# Side-chain replacements in a minibinder for an arginyl-tRNA synthetase N-terminal domain protein

Target sequence: MRNLQEILKQHTQKAVEQLFSVQLENIELQQTKKEFEGDITIVIFPMLRQIKGNPEQIGQQIGTFLQENVKEVESFNVIKGFLNFSNFGFLLH

Starting binder sequence: PNPEKMSKKELRKEIFKLMEKAVEAKFGDEEDKEKKKELKKKIKEFLDEMTDKKDLISLYKEMQ

Predicted starting complex, target first:
Amino acid sequence: MRNLQEILKQHTQKAVEQLFSVQLENIELQQTKKEFEGDITIVIFPMLRQIKGNPEQIGQQIGTFLQENVKEVESFNVIKGFLNFSNFGFLLH
Amino acid sequence: PNPEKMSKKELRKEIFKLMEKAVEAKFGDEEDKEKKKELKKKIKEFLDEMTDKKDLISLYKEMQ
């Protein structure tokens, strides 16, 4: 079983590099591994130090890239600066 | 309001209010209130780590 958080971090670094020409050193996930069995949230706000723009639009662009390039990501949603992957986004069957 | 005339402390406070609204929009129906409290705490820690006023001004403008 692949580690989904690590997969998301690696592909998020790829997305940001490809979309914005920025190499992020750290990707902030806003859940602990024990508390978010099917919920992973990537926080866009720290990226604003390196990526100028609207956090909701940045999150939408990253989410779309992940949905297109990561088979484990079926869907996502963005709320203001939270890029969220829920149980519905991971095809749990 | 003009973010260039605000102090870093004022900017952090106003940005936190905006991000707090985002947490409630995302987790308004969340039964685990401690999850929301923990996320707000992490956001406040992030804002306190932002020491460059230009970054705070930019974030404030993007959150409008």

The target is an arginyl-tRNA synthetase N-terminal domain-containing protein from Flavobacteriaceae, and the binder is a helical miniprotein of 64 residues. The site on the target spans strands (including Q30, Q31, T41, I79 and F82), loops (E28, K33, F36 and K80) and helices (F45, R49, P55 and E56).

All structures and binding effects described here are computed, and none has been measured. The starting binder has no reliably modelled position on the target. Each round is compared with the working design, meaning the best design up to that point.

## Round 1: E24D

E24D leaves predicted binding essentially unchanged and is set aside. The replacement shortens an acidic side chain in binder helix 1, and neither version docks convincingly.

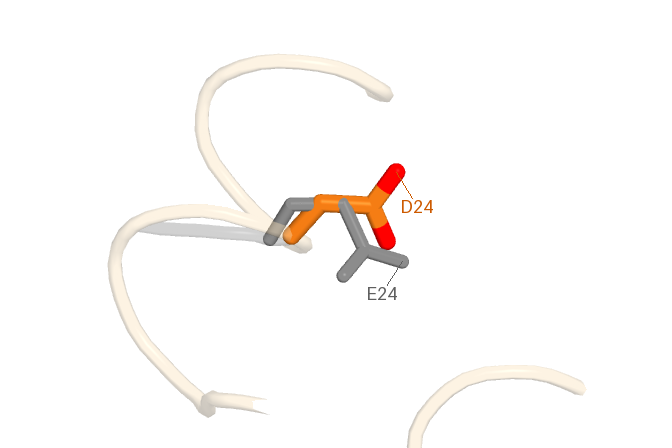
E24D, with the old binder overlaid on the new pose and no target residue near enough to draw; close-ups show old side chains in gray, new ones in orange and target residues in blue. The close-ups each come from a single predicted structure, whose polar contacts are dashed; the discussion ignores those that don't recur across predictions.

## Round 2: A22L/A25H

Predicted affinity stays about the same with A22L/A25H. Two alanines in binder helix 1 become larger residues, yet the binder still has no settled placement. The starting sequence remains the working design.

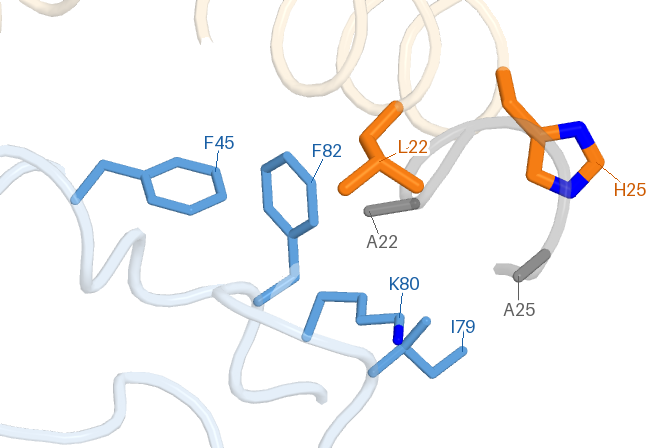
A22L/A25H with target F45, I79, K80 and F82.

## Round 3: K36R

K36R gives a predicted gain and is kept. The binder can now be placed on the target, but the arginine, which preserves a positive charge in helix 2, makes no consistent contact there. Its contacts therefore do not explain the gain.

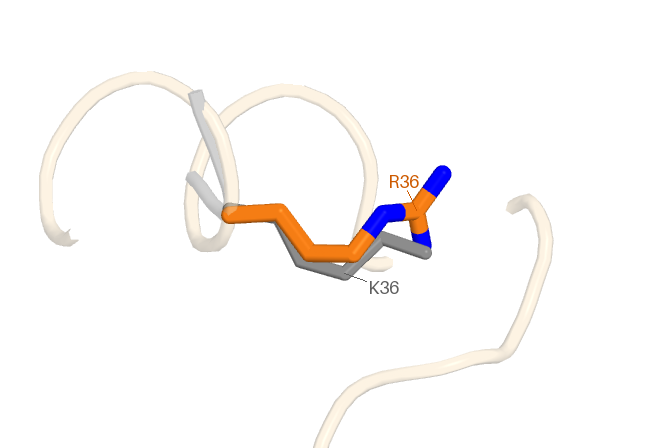
K36R, with the old binder overlaid on the new pose and no target residue within drawing range.

## Round 4: E38R/L39S

E38R/L39S is a much poorer predicted binder and is dropped. In binder helix 2, E38 lies near the like-charged target E28, while L39 rests against that residue. Arginine might ease the repulsion, but the variant no longer docks reliably. Losing the leucine's packing is a possible cause, although the two replacements are not separated.

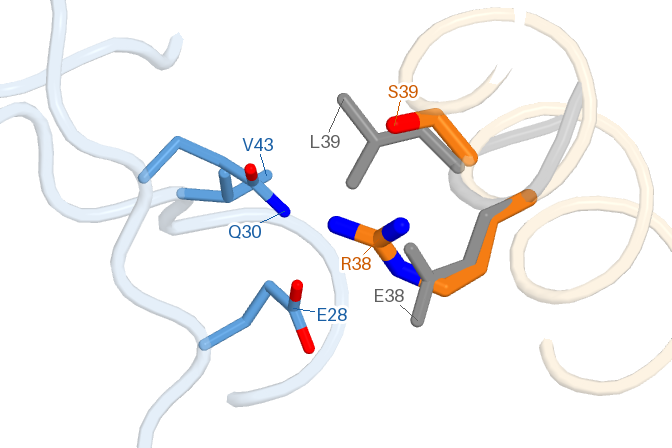
E38R/L39S overlaid on the earlier pose, with target E28, Q30 and V43.

## Round 5: F27L

Predicted binding is weaker with F27L, so the working design stands. Binder F27, in the loop after helix 1, lies against target Q30, T41 and F82. With leucine the placement becomes uncertain, suggesting that in this sequence context the smaller side chain cannot hold the loop on the site.

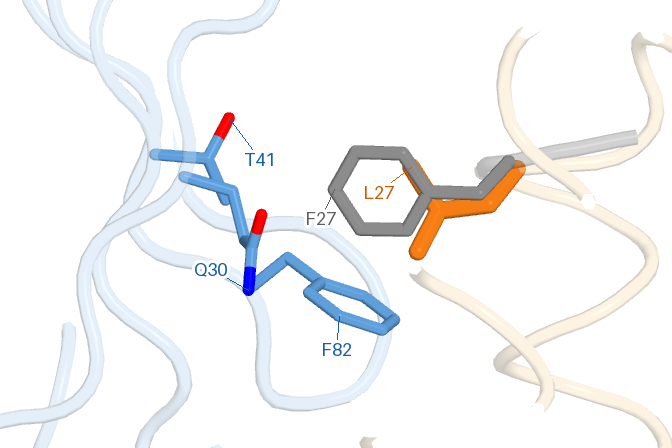
F27L overlaid on the earlier pose, with target Q30, T41 and F82.

## Round 6: K26I/F27L

K26I/F27L brings a large predicted gain and becomes the working design. Binder K26, at the end of helix 1, contacts target T41 and F82 and hydrogen-bonds to N84. After the replacement the binder shifts, seating I26 against the hydrophobic target residues F36, I79 and F82, while binder L27 keeps the phenylalanine's partners.

Backbone-to-backbone hydrogen bonds now link binder I26 to target K33 and binder G28 to target Q31, and the binder E24 backbone also bonds to target K33. Binder E38 leaves target E28, though binder E62 approaches another acid, target E56. Since F27L alone is a predicted loss, K26I makes the difference, probably by fitting a nonpolar side chain to a nonpolar patch. Whether I26 needs leucine beside it is untested.

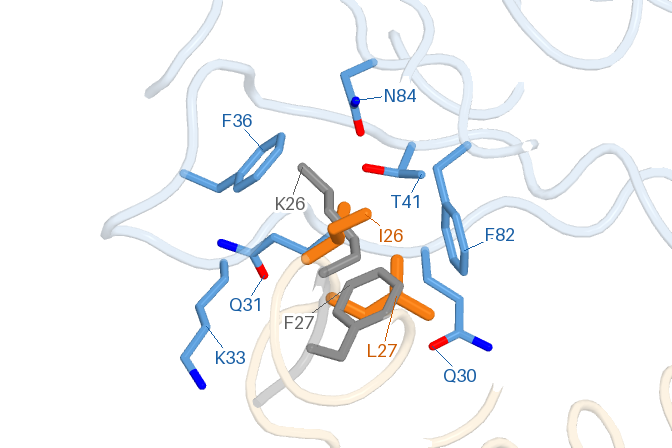
K26I/F27L with target Q30, Q31, K33, F36, T41, F82 and N84.

## Round 7: L27Q

With L27Q, predicted affinity is far lower, and leucine stays. The glutamine abandons target Q30, T41 and F82 for T32. The binder moves as well, and its I26 loses both the backbone bond to target K33 and the contact with target F36. A polar amide appears unable to anchor this loop.

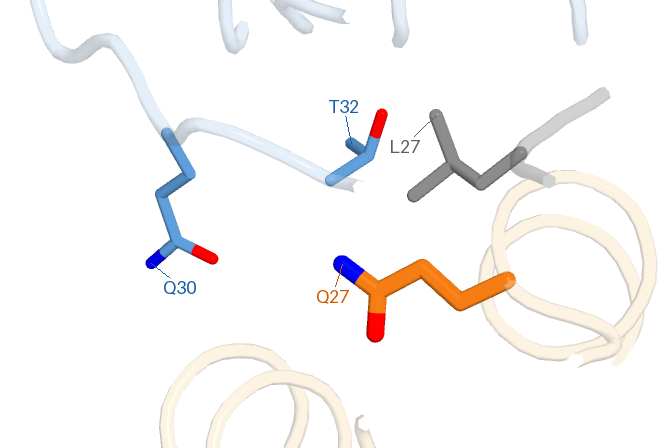
L27Q, with the old binder overlaid on the new pose beside target Q30 and T32.

## Round 8: L27E

L27E causes a large predicted loss and is discarded. Leucine's packing against target Q30, T41 and F82 gives way to no dependable binding mode. The likely reason is the cost of stripping water from a carboxylate to set it against an aromatic ring.

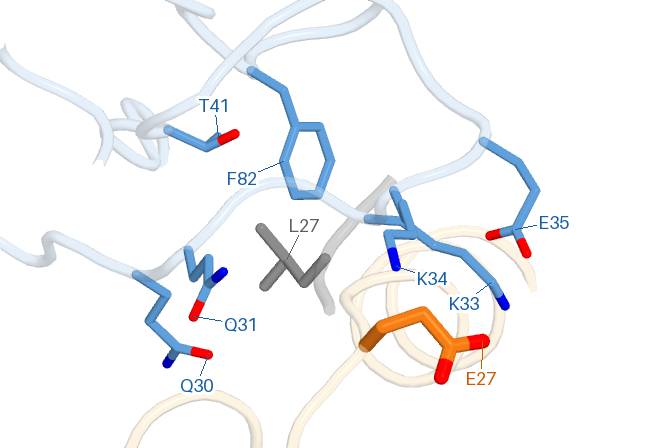
L27E overlaid on the earlier pose, with target residues including Q30, T41 and F82.

## Round 9: I26M/G28W

Predicted binding is much weaker for I26M/G28W, which is not kept. Binder I26 and G28 both pair with the target backbone, and the variant has no clear placement. Flexible methionine may fit less snugly, or tryptophan may crowd a loop that needs glycine; either could be responsible.

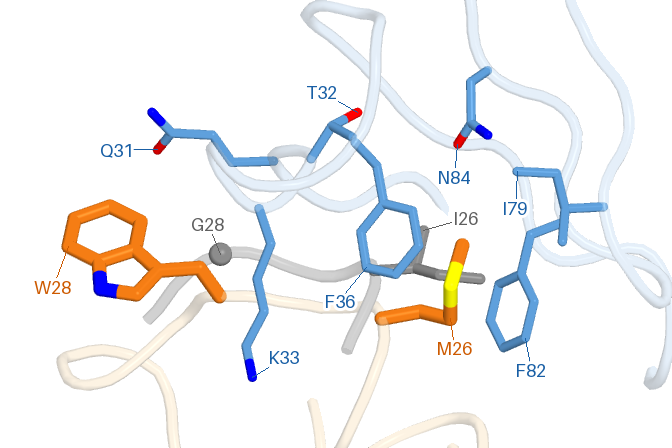
I26M/G28W with target residues including Q31, K33, F36, I79 and F82.

## Round 10: I26D

I26D makes a far poorer predicted binder, so isoleucine remains. A short, charged side chain replaces the one covering target F36, I79 and F82, and docking becomes unreliable. This single replacement supports the inference that the patch needs a hydrophobic partner.

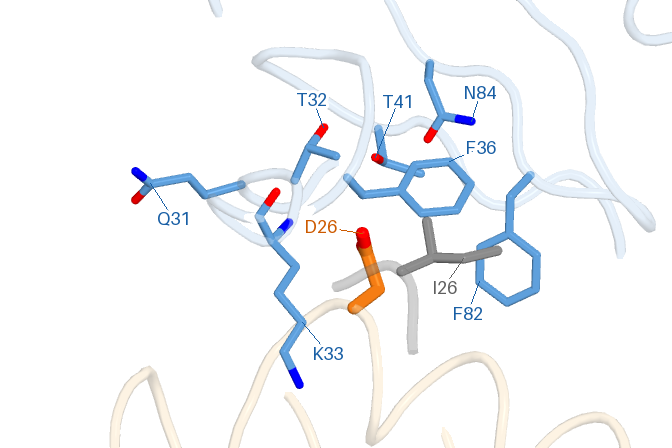
I26D overlaid on the earlier pose, with target residues including K33, F36 and F82.

## Round 11: A25K/M63Y

A25K/M63Y lowers predicted affinity and is set aside. Binder position 25 only grazes target K33 and F36 with either side chain. In binder helix 3, M63 touches target F45 and K80. Tyrosine stays against K80 and hydrogen-bonds to its backbone but leaves F45, which binder L39 and I43 now reach. This repacking may be the cost, though A25K cannot be excluded.

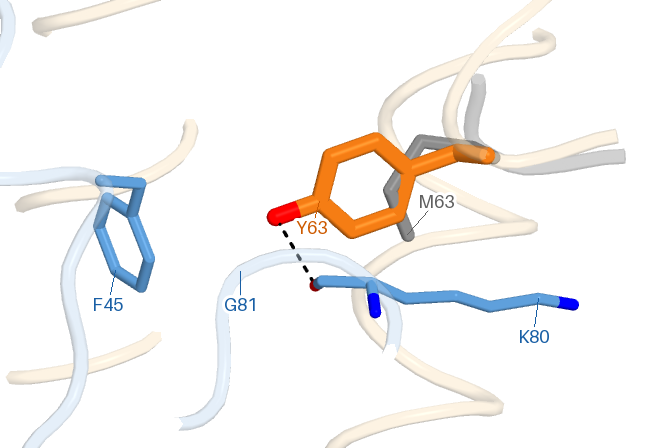
M63Y with target F45, K80 and G81.

## Round 12: A22G

A predicted loss follows A22G, and alanine is retained. The methyl group of binder A22 sits on target F82, whereas glycine only brushes target I79, K80 and F82. The binder slides, giving up its backbone bonds to target K33. Both the missing methyl and glycine's tendency to loosen a helix could contribute.

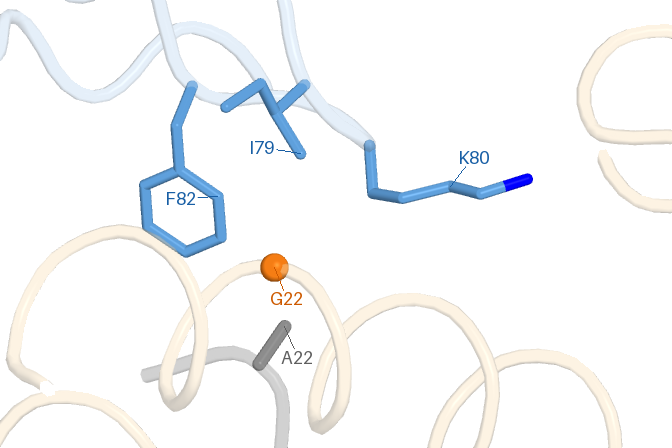
A22G with target I79, K80 and F82.

## Round 13: V23M/I26R

Predicted affinity is much lower for V23M/I26R, and the pair is dropped. Both helix 1 positions keep their partners: binder M23 touches target F82, and binder R26 retains the backbone bond to target K33 and the packing on F36, I79 and F82. The contacts thus explain little. Burying a charge among hydrophobic residues is a plausible penalty, but the bulkier methionine may also matter.

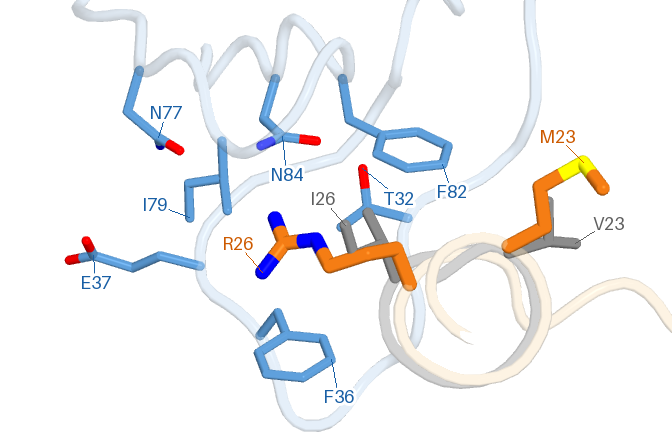
V23M/I26R with target residues including F36, I79 and F82.

## Round 14: I26Y/L27E

I26Y/L27E produces a large predicted loss and is not carried forward. Binder Y26 lies against target F36 and F82 and hydrogen-bonds to T41 and N84, while binder E27 bonds to target Q30. However, the backbone bonds made by binder positions 24, 26 and 28 disappear, and the new side-chain bonds apparently do not compensate. L27E alone is already a large predicted loss, so the tyrosine's own effect is unclear.

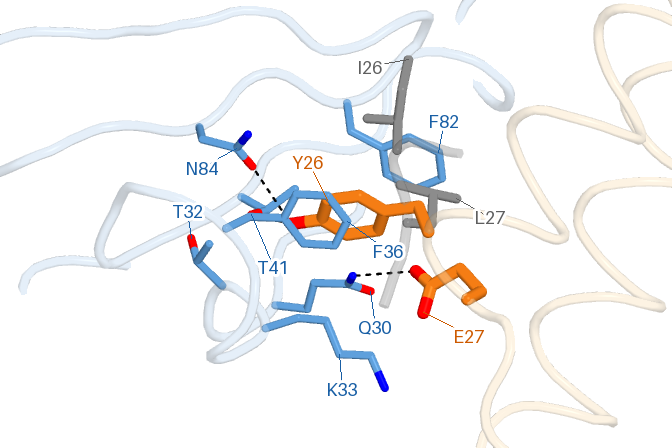
I26Y/L27E, with the old binder overlaid on the new pose among target residues including Q30, F36, T41, F82 and N84.

## Round 15: E62V

Predicted binding is stronger with E62V, which joins the working design. In binder helix 3, E62 touches target P55 but holds its negative charge near target E56. Valine nestles against target P55, E56 and K80. Binder L59 also reaches target F45, although binder Q64 loses a backbone bond to target K80. Relief of charge repulsion and added packing probably account for the gain.

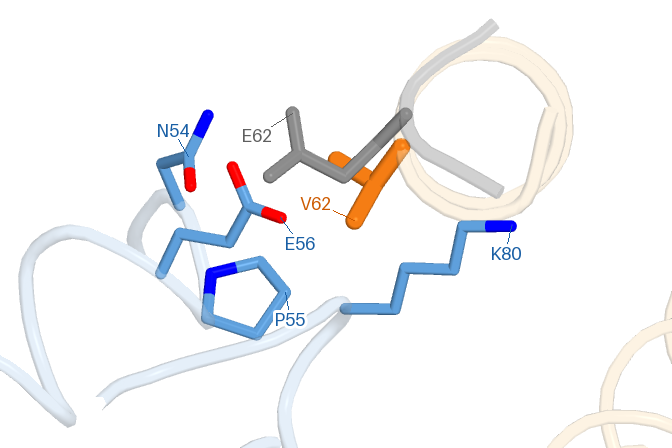
E62V with target N54, P55, E56 and K80.

## Round 16: D29G/F46V

D29G/F46V is a better predicted binder and is adopted. Binder loop residue D29 has no lasting target contact, and glycine only skims target Q31. In binder helix 2, F46 meets target F45, L48 and R49, of which valine keeps F45 and R49. Binder K42 now reaches target P46 and binder I43 reaches target F45, while binder M63 leaves that ring. The smaller valine may let the helix settle closer, or glycine may relax the loop; neither replacement is tested alone.

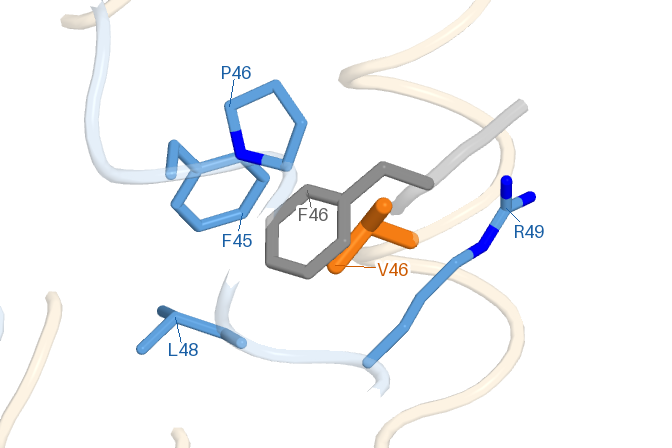
F46V with target F45, P46, L48 and R49.

## The final design

The best design overall comes from round 16 and carries K26I/F27L/D29G/K36R/F46V/E62V. It is a far better predicted binder than the starting sequence, and its interface is modelled with confidence.

Final binder sequence: PNPEKMSKKELRKEIFKLMEKAVEAILGGEEDKEKRKELKKKIKEVLDEMTDKKDLISLYKVMQ

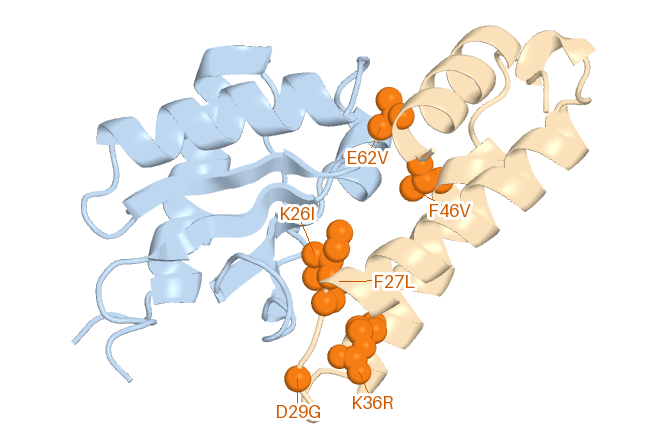
The final complex, with the target in pale blue, the binder in pale orange and side chains that differ from the start as orange spheres.

## What this target wants from a binder

The predictions favor compact hydrophobic side chains around target F82: alanine at binder position 22, valine at 23, isoleucine at 26 and, alongside that isoleucine, leucine at 27. This packing appears to align the backbone at binder positions 24, 26 and 28 for hydrogen bonds with target K33 and Q31.

Target F45 forms a second hydrophobic centre, surrounded by binder M19, I43, V46, L47 and L59. At its edge, the acidic binder residues E45 and E49 form salt bridges with target R49, though no round tests them. Near target P55 and E56, a small nonpolar residue at binder position 62 is favored over an acid.

The predictions disfavor charge at binder position 26, polar or charged residues at 27, and glycine at 22. Bulky residues at binder positions 23, 28 and 63 and serine at 39 also merit caution, although each appears only in a pair of replacements.